Changes to a minibinder against a Rhodobacterales Clp protease

Target, Clp protease from Rhodobacterales: MAERTNRRPRWTAALALATALACGAAPPASSEPDPSATRLYVTGLTLVFDTERDIDTDAAPAEIVTEDIAAFRALLQRHPDVREVQLNSGGGSIYASSEIAWIVSDYGLDTLVEGECVSACVDIFLAGARRQMTLGSKIGFHRRSWSPDSVEGYYEDLRDSRGWATPFVFGSWIYEDTQREIYEALNFMVERGVDPGFAIKTLRVDSGDEWYPSRFSLIAAGVLRDTPE

Starting minibinder, 77 residues: DFDFGRDPRELEREFREFLREFFREFPEFHDEFVRAFGDRLDRMHSGHLPEELLREMMRFMDDLLRRHFGISLQDLF

Here is the predicted structure of the unmutated complex.
């Protein structure tokens, strides 16, 4: 008795019609970059996303970024036999990781950590149907943080439109907004089958530190799992 | 104004679903979107779009739809 996603927004029908009517000189798909220079590639049935290997190349930053979303999708479209995403990443953009997690879930892919998976990487990992890690690998947790430069940029960009007349008005807003974001982050973990007590513990860890639970703890908490739920 | 009489979190979810489908079908527009918003999206402290950024992204897509498809975002939502 399966499923249920029958409700489609109006734009799905309209977009499908526009696609059918658009004249179709679509450009050819871009060539895949040289695998030795890229952090995102397919080998066999595995899509490898390894942000740690692009050190000292000019191909991409060491963090997950918005540009990765389209590249990730393009590889899956080009390689329909992919079953698994292999991760090695210290994290990055929460937005990009959320979108990639959606793609992983939409394609029904498994996730595997080989190396490390920390912070925003864990959001992608938890989207996996089956979730595993290799021996010697680690999954790390800590509180989220917001760099001073990003906070300043956000305030400067939005202060007039949001009515933040002073940094204190902005600070008051952050106080409440942070509580909402924590609630959403914990709900995400629990909805993916993570024990609520474990999810709460991840918040004990300072953003400048990392907590690497044992494999046994990760299994007991539902972070690792062998069967999709 | 792109509120469409909807709860802001529901509007964000539906708009992001639209973006996912749009860029799946028309990947040639993704680079333009990333140039306009990528840096700001990468600096966010949350996975949810701030309301003003959401409105700006919706205005961007409305303009793109009008220029290339002759429709408005409001026609779709």
């Amino acid at each position: 008795m399966a499923e249920r996603t029958n409700r489609r927004p109006r734009w799905t029908a309209a977009l499908a019609l526009a696609t059918a009517l658009a004249c179709g000189a679509a450009p050819p798909a871009s060539s895949e970059p040289d695998p030795s220079a890229t952090r995102l590639y397919v080998t066999g049935l595995t899509l490898v996303f390894d942000t740690e290997r692009d050190i000292d190349t000019d191909a991409a930053p060491a963090e997950i970024v918005t540009e990765d979303i389209a590249a990730f999708r393009a590889l899956l479209q080009r390689h329909p036999d992919v079953r698994e995403v292999q991760l090695n990443s210290g994290g990055g953009s929460i937005y990009a990781s959320s979108e990639i997690a959606w793609i992983v879930s939409d394609y029904g892919l498994d996730t595997l950590v080989e190396g490390e998976c920390v912070s925003a990487c864990v959001d992608i990992f938890l989207a996996g149907a089956r979730r595993q890690m290799t021996l010697g690998s680690k999954i790390g947790f800590h509180r989220r943080s917001w760099s001073p430069d990003s906070v300043e940029g956000y305030y400067e960009d939005l202060r007039d439109s949001r009515g933040w007349a002073t940094p204190f008005v902005f600070g008051s807003w952050i106080y409440e907004d942070t509580q909402r974001e924590i609630y959403e982050a914990l709900n995400f973990m629990v909805e993916r089958g993570v024990d609520p007590g474990f999810a709460i513990k991840t918040l004990r860890v300072d953003s400048g530190d990392e907590w690497y639970p044992s494999r046994f703890s990760l299994i007991a908490a539902g972070v690792l799992r062998d069967t999709p739920e | 104004d792109f509120d469409f009489g909807r709860d802001p979190r529901e509007l964000e979810r539906e708009f992001r679903e639209f973006l996912r489908e749009f860029f799946r079908e028309f990947p040639e527009f993704h680079d333009e979107f990333v140039r306009a918003f990528g840096d700001r999206l990468d600096r966010m402290h949350s996975g949810h779009l701030p309301e003003e950024l959401l409105r700006e992204m919706m205005r961007f897509m409305d303009d793109l739809l009008r220029r290339h498809f002759g429709i408005s975002l409001q026609d779709l939502f």

The site is largely helical. Target W11, A14 and T19, near the N-terminus, meet the binder's first helix, the loop after it and its tail. Target V65, T66, E67, A70 and S93 face the second helix, while Y95, E99 and W102 lie against the first. The binder's loop between its second and third helices reaches target Y95, W146, Y154 and E181.

All structures and binding effects here are computed predictions, and none is an experimental measurement. Each variant changes binder residues in the baseline, the best design so far.

1. Q: Is H45W/E52R predicted to be deleterious to binding of the target? A: Yes, severely. In the baseline, binder loop residue H45 rests against target W146, and E52, in the third helix, against target L158. The variant yields no reliable bound structure. A bulkier ring or the reversed charge could be responsible, and the pair cannot be separated. Both changes are dropped.

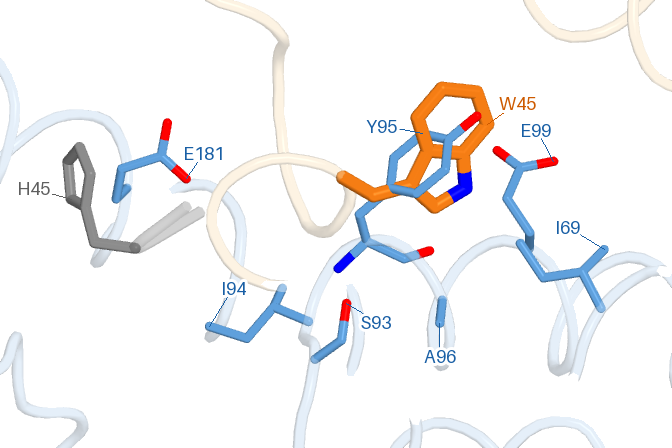
H45W, overlaid on the baseline pose near target I94, Y95 and E181, with the old side chain gray, the new one orange and target residues blue. Throughout, dashed lines are the polar contacts of just the one model drawn; the description keeps to bonds found in a majority of the models.

2. Q: What's the predicted binding outcome of D42N? A: No meaningful shift. Binder D42, in the second helix, sits against target V65, T66 and S93, hydrogen bonding to S93 and to the backbone and side chain of T66. Asparagine keeps the packing and the T66 bonds and removes a negative charge near target E67, but loses the S93 bond. These effects may cancel, and D42 stays.

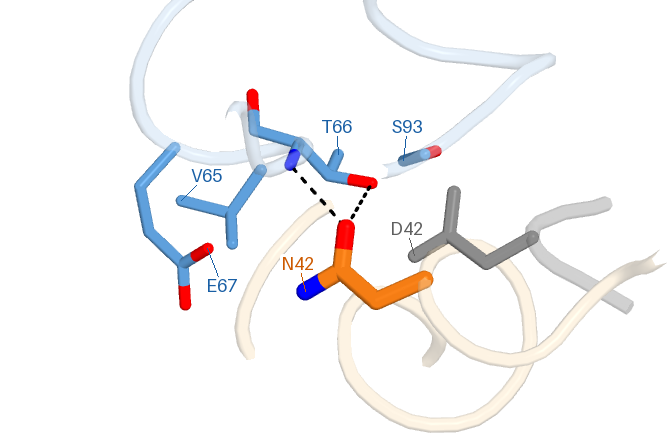
D42N with target V65, T66, E67 and S93.

3. Q: Does G38P/M44F disrupt the binder's modelled association with the target? A: Yes, badly. Binder G38, in the second helix, only grazes target T66, and loop residue M44 only grazes target I94. The variant cannot be placed with confidence. Proline tends to break helices and phenylalanine is stiffer than methionine, so either could distort this region. Neither is kept.

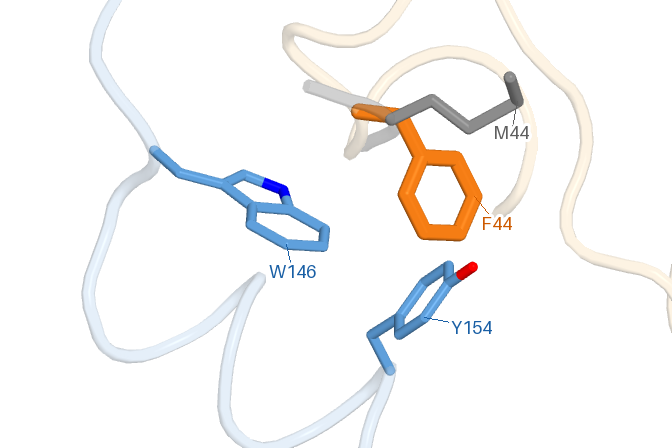
M44F with target W146 and Y154.

4. Q: Is the L41A/H48Y variant predicted to hold on to the target more tightly? A: Seemingly not; its grip loosens sharply. Binder L41, in the second helix, lies against target Y95, while loop residue H48 brushes target E181 and E184. No dependable complex emerges. Alanine gives up nonpolar surface and tyrosine adds bulk beside acidic residues, but their shares are unknown. The baseline stands.

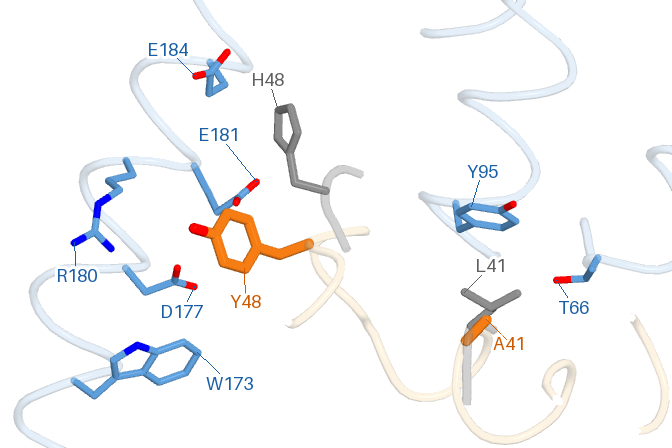
L41A/H48Y overlaid on the baseline pose, with target T66, Y95, E181 and E184.

5. Q: What does F26H do to the binder's predicted affinity for the target? A: Raises it. Binder F26, in the loop after the first helix, leans on target T19. Histidine keeps that contact and adds a hydrogen bond, which probably explains the gain: a polar ring can engage threonine's hydroxyl in a way phenylalanine cannot. Binder E17 loses contact with target W11 in this model. F26H joins the baseline.

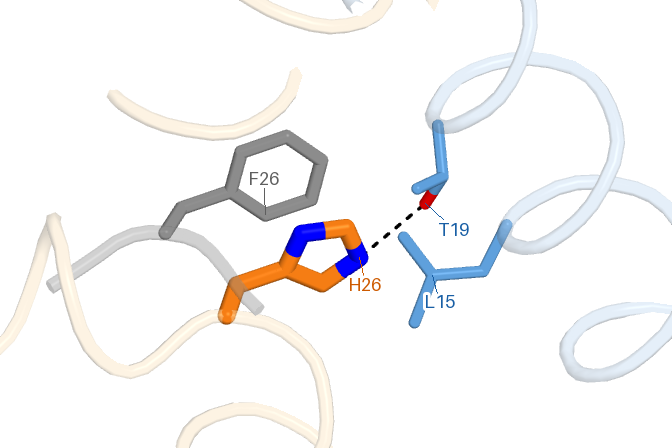
F26H with target L15 and T19.

6. Q: Which direction does predicted binding move with D42N/P50D? A: Nowhere; it stays flat. Binder N42 keeps its hydrogen bonds to target T66 but loses the one to S93. In the loop, binder P50 rests on target Y154, whereas D50 hydrogen bonds to it and forms a salt bridge with target R162. Binder R43 also gains a salt bridge to target D157. The added polar contacts bring no net benefit, perhaps because they replace bonds to water. Neither change is kept.

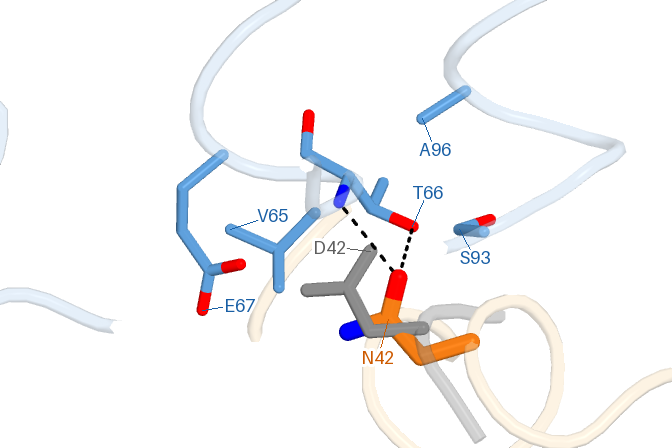
D42N with target V65, T66, E67 and S93.

7. Q: Is G47K predicted to be deleterious to binding of the target? A: No; it is advantageous. Binder loop residue G47 makes only glancing contact with target I94, R144 and E181. Lysine reaches across to pack against target S98. Binder R16 also gains a hydrogen bond to S98, and binder F77 a backbone bond to target R10. The long side chain may fill space that glycine leaves empty, and no lysine salt bridge appears. G47K is carried forward.

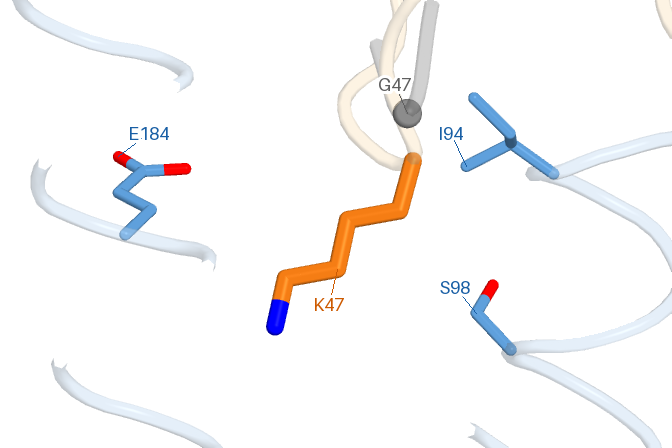
G47K with target I94, S98 and E184.

8. Q: What's the predicted binding outcome of E25R? A: No meaningful shift. Binder E25, in the first helix, has no consistent contact with the target. Arginine reaches target L15 and A16, but these nonpolar residues offer its charge no partner, which may limit the value of the contact. The baseline is unchanged.

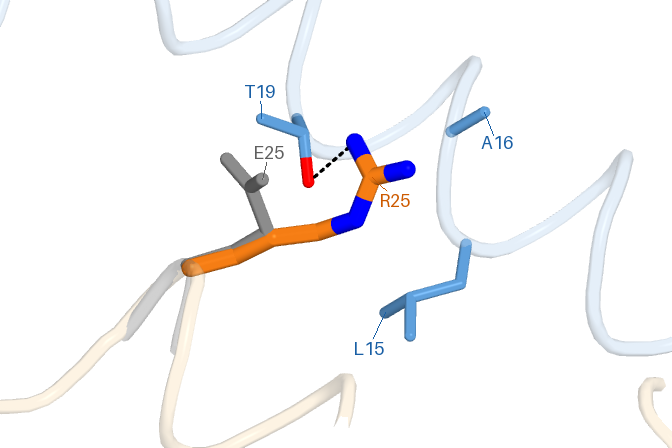
E25R with target L15, A16 and T19.

9. Q: Does E17T/D42L disrupt the binder's modelled association with the target? A: Yes, severely. In the current baseline, binder E17, in the first helix, touches target W11, and D42 hydrogen bonds to target T66 and S93. The variant has no trustworthy bound arrangement. Leucine's side chain cannot make those bonds, and threonine suits helices poorly, so both are suspects. Both are discarded.

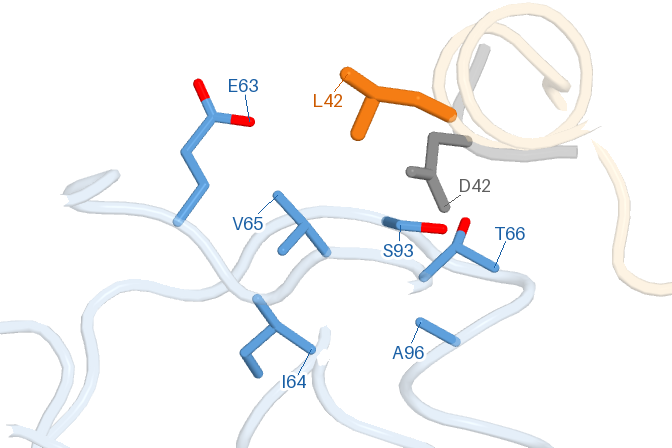
D42L with target V65, T66 and S93.

10. Q: Is the R20Y/R43L variant predicted to hold on to the target more tightly? A: Seemingly not; its grip is far looser. Binder R20, in the first helix, forms a salt bridge with target E99 and lies against W102. Binder R43, in the second helix, hydrogen bonds through its backbone to target W146. The variant finds no convincing placement. Losing the E99 bridge is a plausible cause, though the second change may matter too. Both arginines stay.

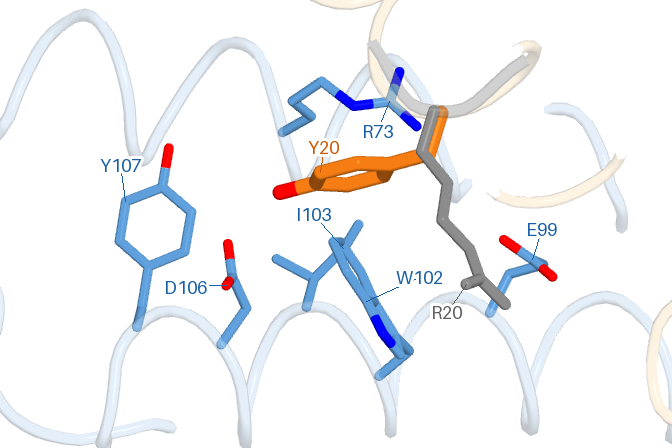
R20Y overlaid on the baseline pose, with target E99, W102 and D106.

11. Q: What does H30K do to the binder's predicted affinity for the target? A: Nothing meaningful; affinity holds steady. Binder H30, in the second helix, rests on target A70, and lysine does the same. This simple contact apparently needs no ring. H30 remains.

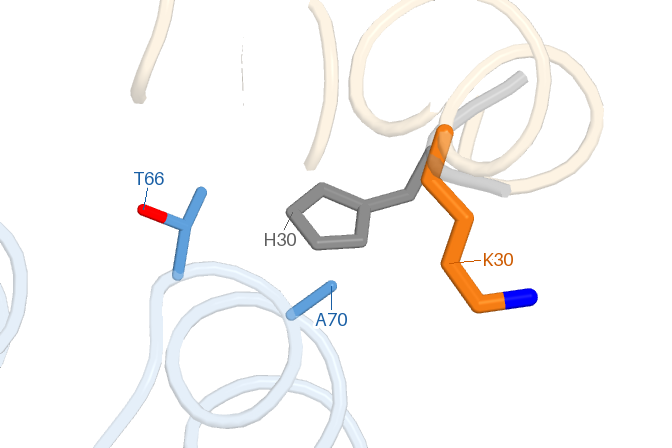
H30K with target T66 and A70.

12. Q: Which direction does predicted binding move with M44F? A: Steeply downward. Binder M44 now sits against target Y95, while phenylalanine contacts target Y154 instead. Binder S46 gains packing on target E181 without rescuing the variant. The rigid ring may fit this loop less well than flexible methionine, and this change could by itself account for the loss in variant 3. M44 stays.

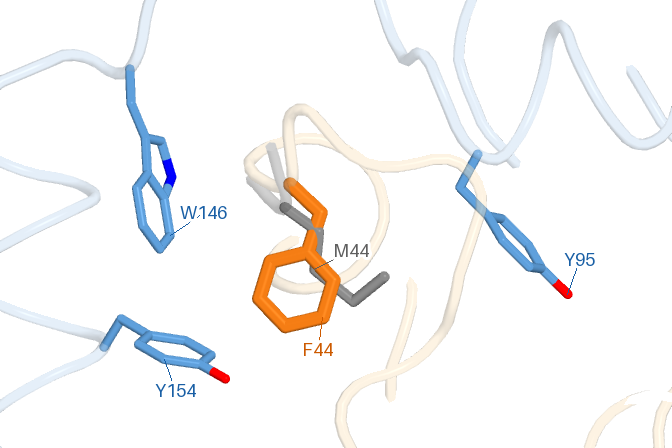
M44F with target Y95, W146 and Y154.

13. Q: Is E14D predicted to be deleterious to binding of the target? A: No, it is neutral. Binder E14, in the first helix, only skims target W11 in this baseline, as does the shorter aspartate. Elsewhere, binder R43 gains a salt bridge to target D157 and binder F69 leaves target T19. Keeping the charge at a marginal contact seems to cost little. E14 is retained.

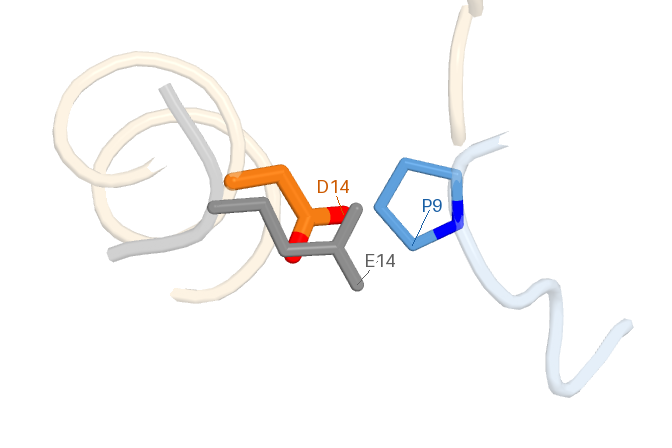
E14D with target P9.

14. Q: What's the predicted binding outcome of R16I/H30M? A: A reduction. Binder R16, in the first helix, lies on target Y95, hydrogen bonds to S98 and forms a salt bridge with E99. Isoleucine makes neither polar interaction and hardly reaches Y95 or E99. Binder M30 keeps the contact with target A70 and adds I69. The contacts point toward R16I as the cause, although it is not tested alone. Neither is adopted.

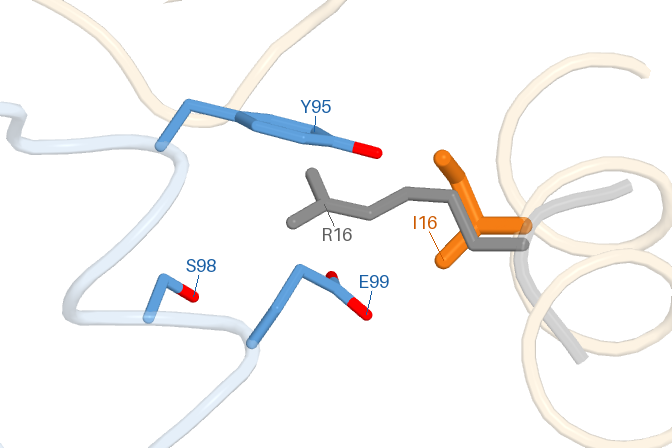
R16I with target Y95, S98 and E99.

15. Q: Does D42Q disrupt the binder's modelled association with the target? A: Yes, association is disrupted. Glutamine still touches target V65 and S93, but trades aspartate's hydrogen bonds to T66 and S93 for one to the backbone of target I64. Since asparagine is tolerated, length seems to matter more than charge: the extra methylene probably carries the amide past T66. D42 stays.

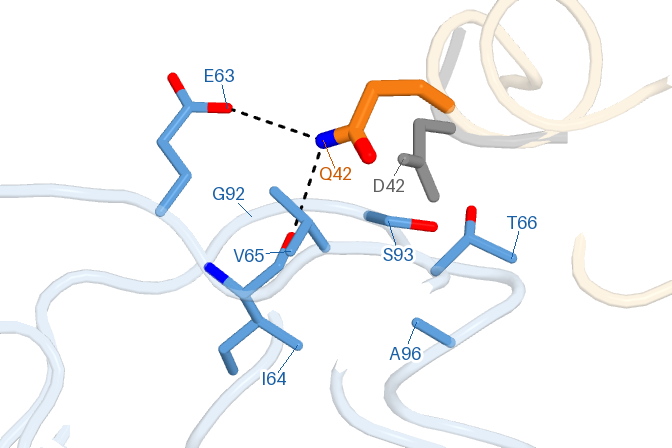
D42Q with target I64, V65, T66 and S93.

16. Q: Is the F77H variant predicted to hold on to the target more tightly? A: Seemingly not; its grip stays similar. F77, the binder's last residue, makes a backbone hydrogen bond to target R10. Histidine lacks that bond and just brushes target W11. Binder L73 gains contact with W11, while E21 loses it and F69 leaves target T19. The chain end may be mobile enough to exchange contacts cheaply. F77 remains.

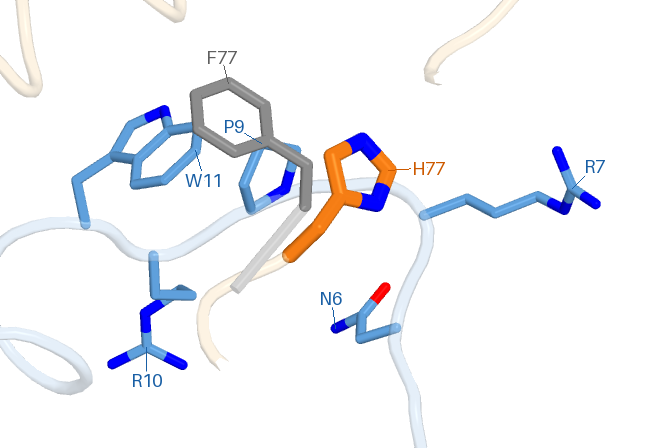
F77H with target P9, R10 and W11.

17. Q: What does E17A/E25R do to the binder's predicted affinity for the target? A: Raises it. Binder A17 scarcely touches target W11, where E17 made contact, and binder E14 now settles against target P9 and W11. Binder R25 again reaches target L15 and A16, while F69 loses target T19. E25R alone is neutral on this same baseline, so the gain appears to need E17A, by itself or in combination. Small, helix-friendly alanine may let the first helix sit better around W11. Both changes are carried forward.

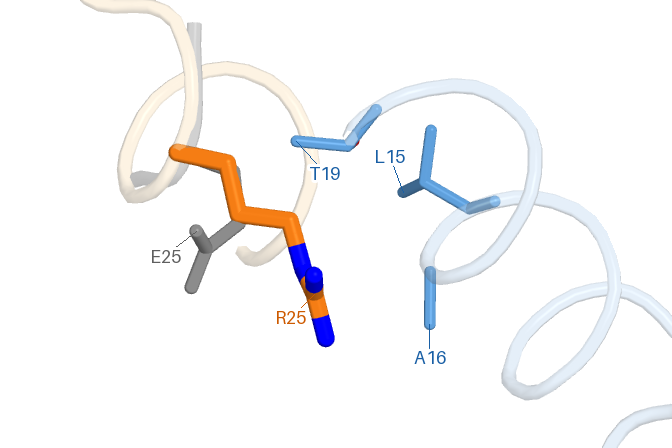
E25R with target L15, A16 and T19.

18. Q: Which direction does predicted binding move with L41H? A: Far downward. Binder L41 and its histidine replacement both lie against target Y95, so the contacts alone do not explain the drop. A polar, flat ring may be a poor substitute for leucine in a sheltered spot, which would also fit the loss in variant 4, where alanine removes nonpolar bulk. L41 stays.

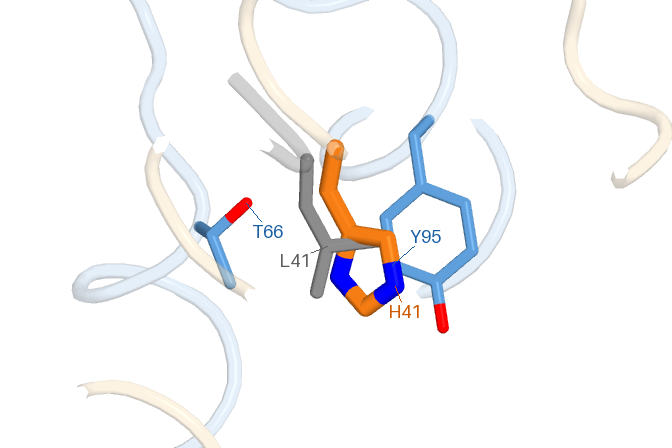
L41H with target T66 and Y95.

The best design carries E17A/E25R/F26H/G47K. It is predicted to bind far better than the start, with a confidently modelled interface.

Final minibinder: DFDFGRDPRELEREFRAFLREFFRRHPEFHDEFVRAFGDRLDRMHSKHLPEELLREMMRFMDDLLRRHFGISLQDLF

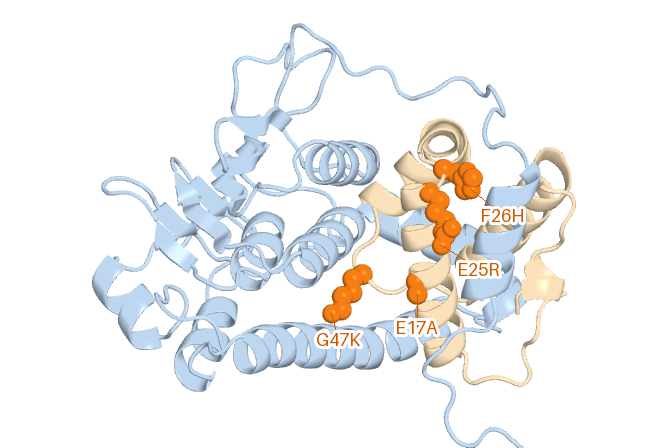
The whole final complex, with the target pale blue, the binder pale orange and side chains that differ from the start as orange spheres.

Around target Y95, the predictions favor leucine at binder position 41 and methionine at 44. Against target T66 and S93, they favor a short hydrogen-bonding side chain at 42, either aspartate or asparagine. Binder R16 and R20, both bridged to target E99, look worth preserving, though each is replaced only as part of a pair.

The predicted gains come from histidine at binder position 26, bonded to target T19, lysine at 47, reaching target S98, and alanine at 17 together with arginine at 25, beside target W11, L15 and A16. Binder positions 14, 30 and 77 tolerate the single changes tried.

The predictions argue against histidine at 41, phenylalanine at 44 and the longer glutamine at 42. Proline at 38, leucine at 42 and larger aromatics at 45 or 48 also warrant caution, although these appear only in paired changes.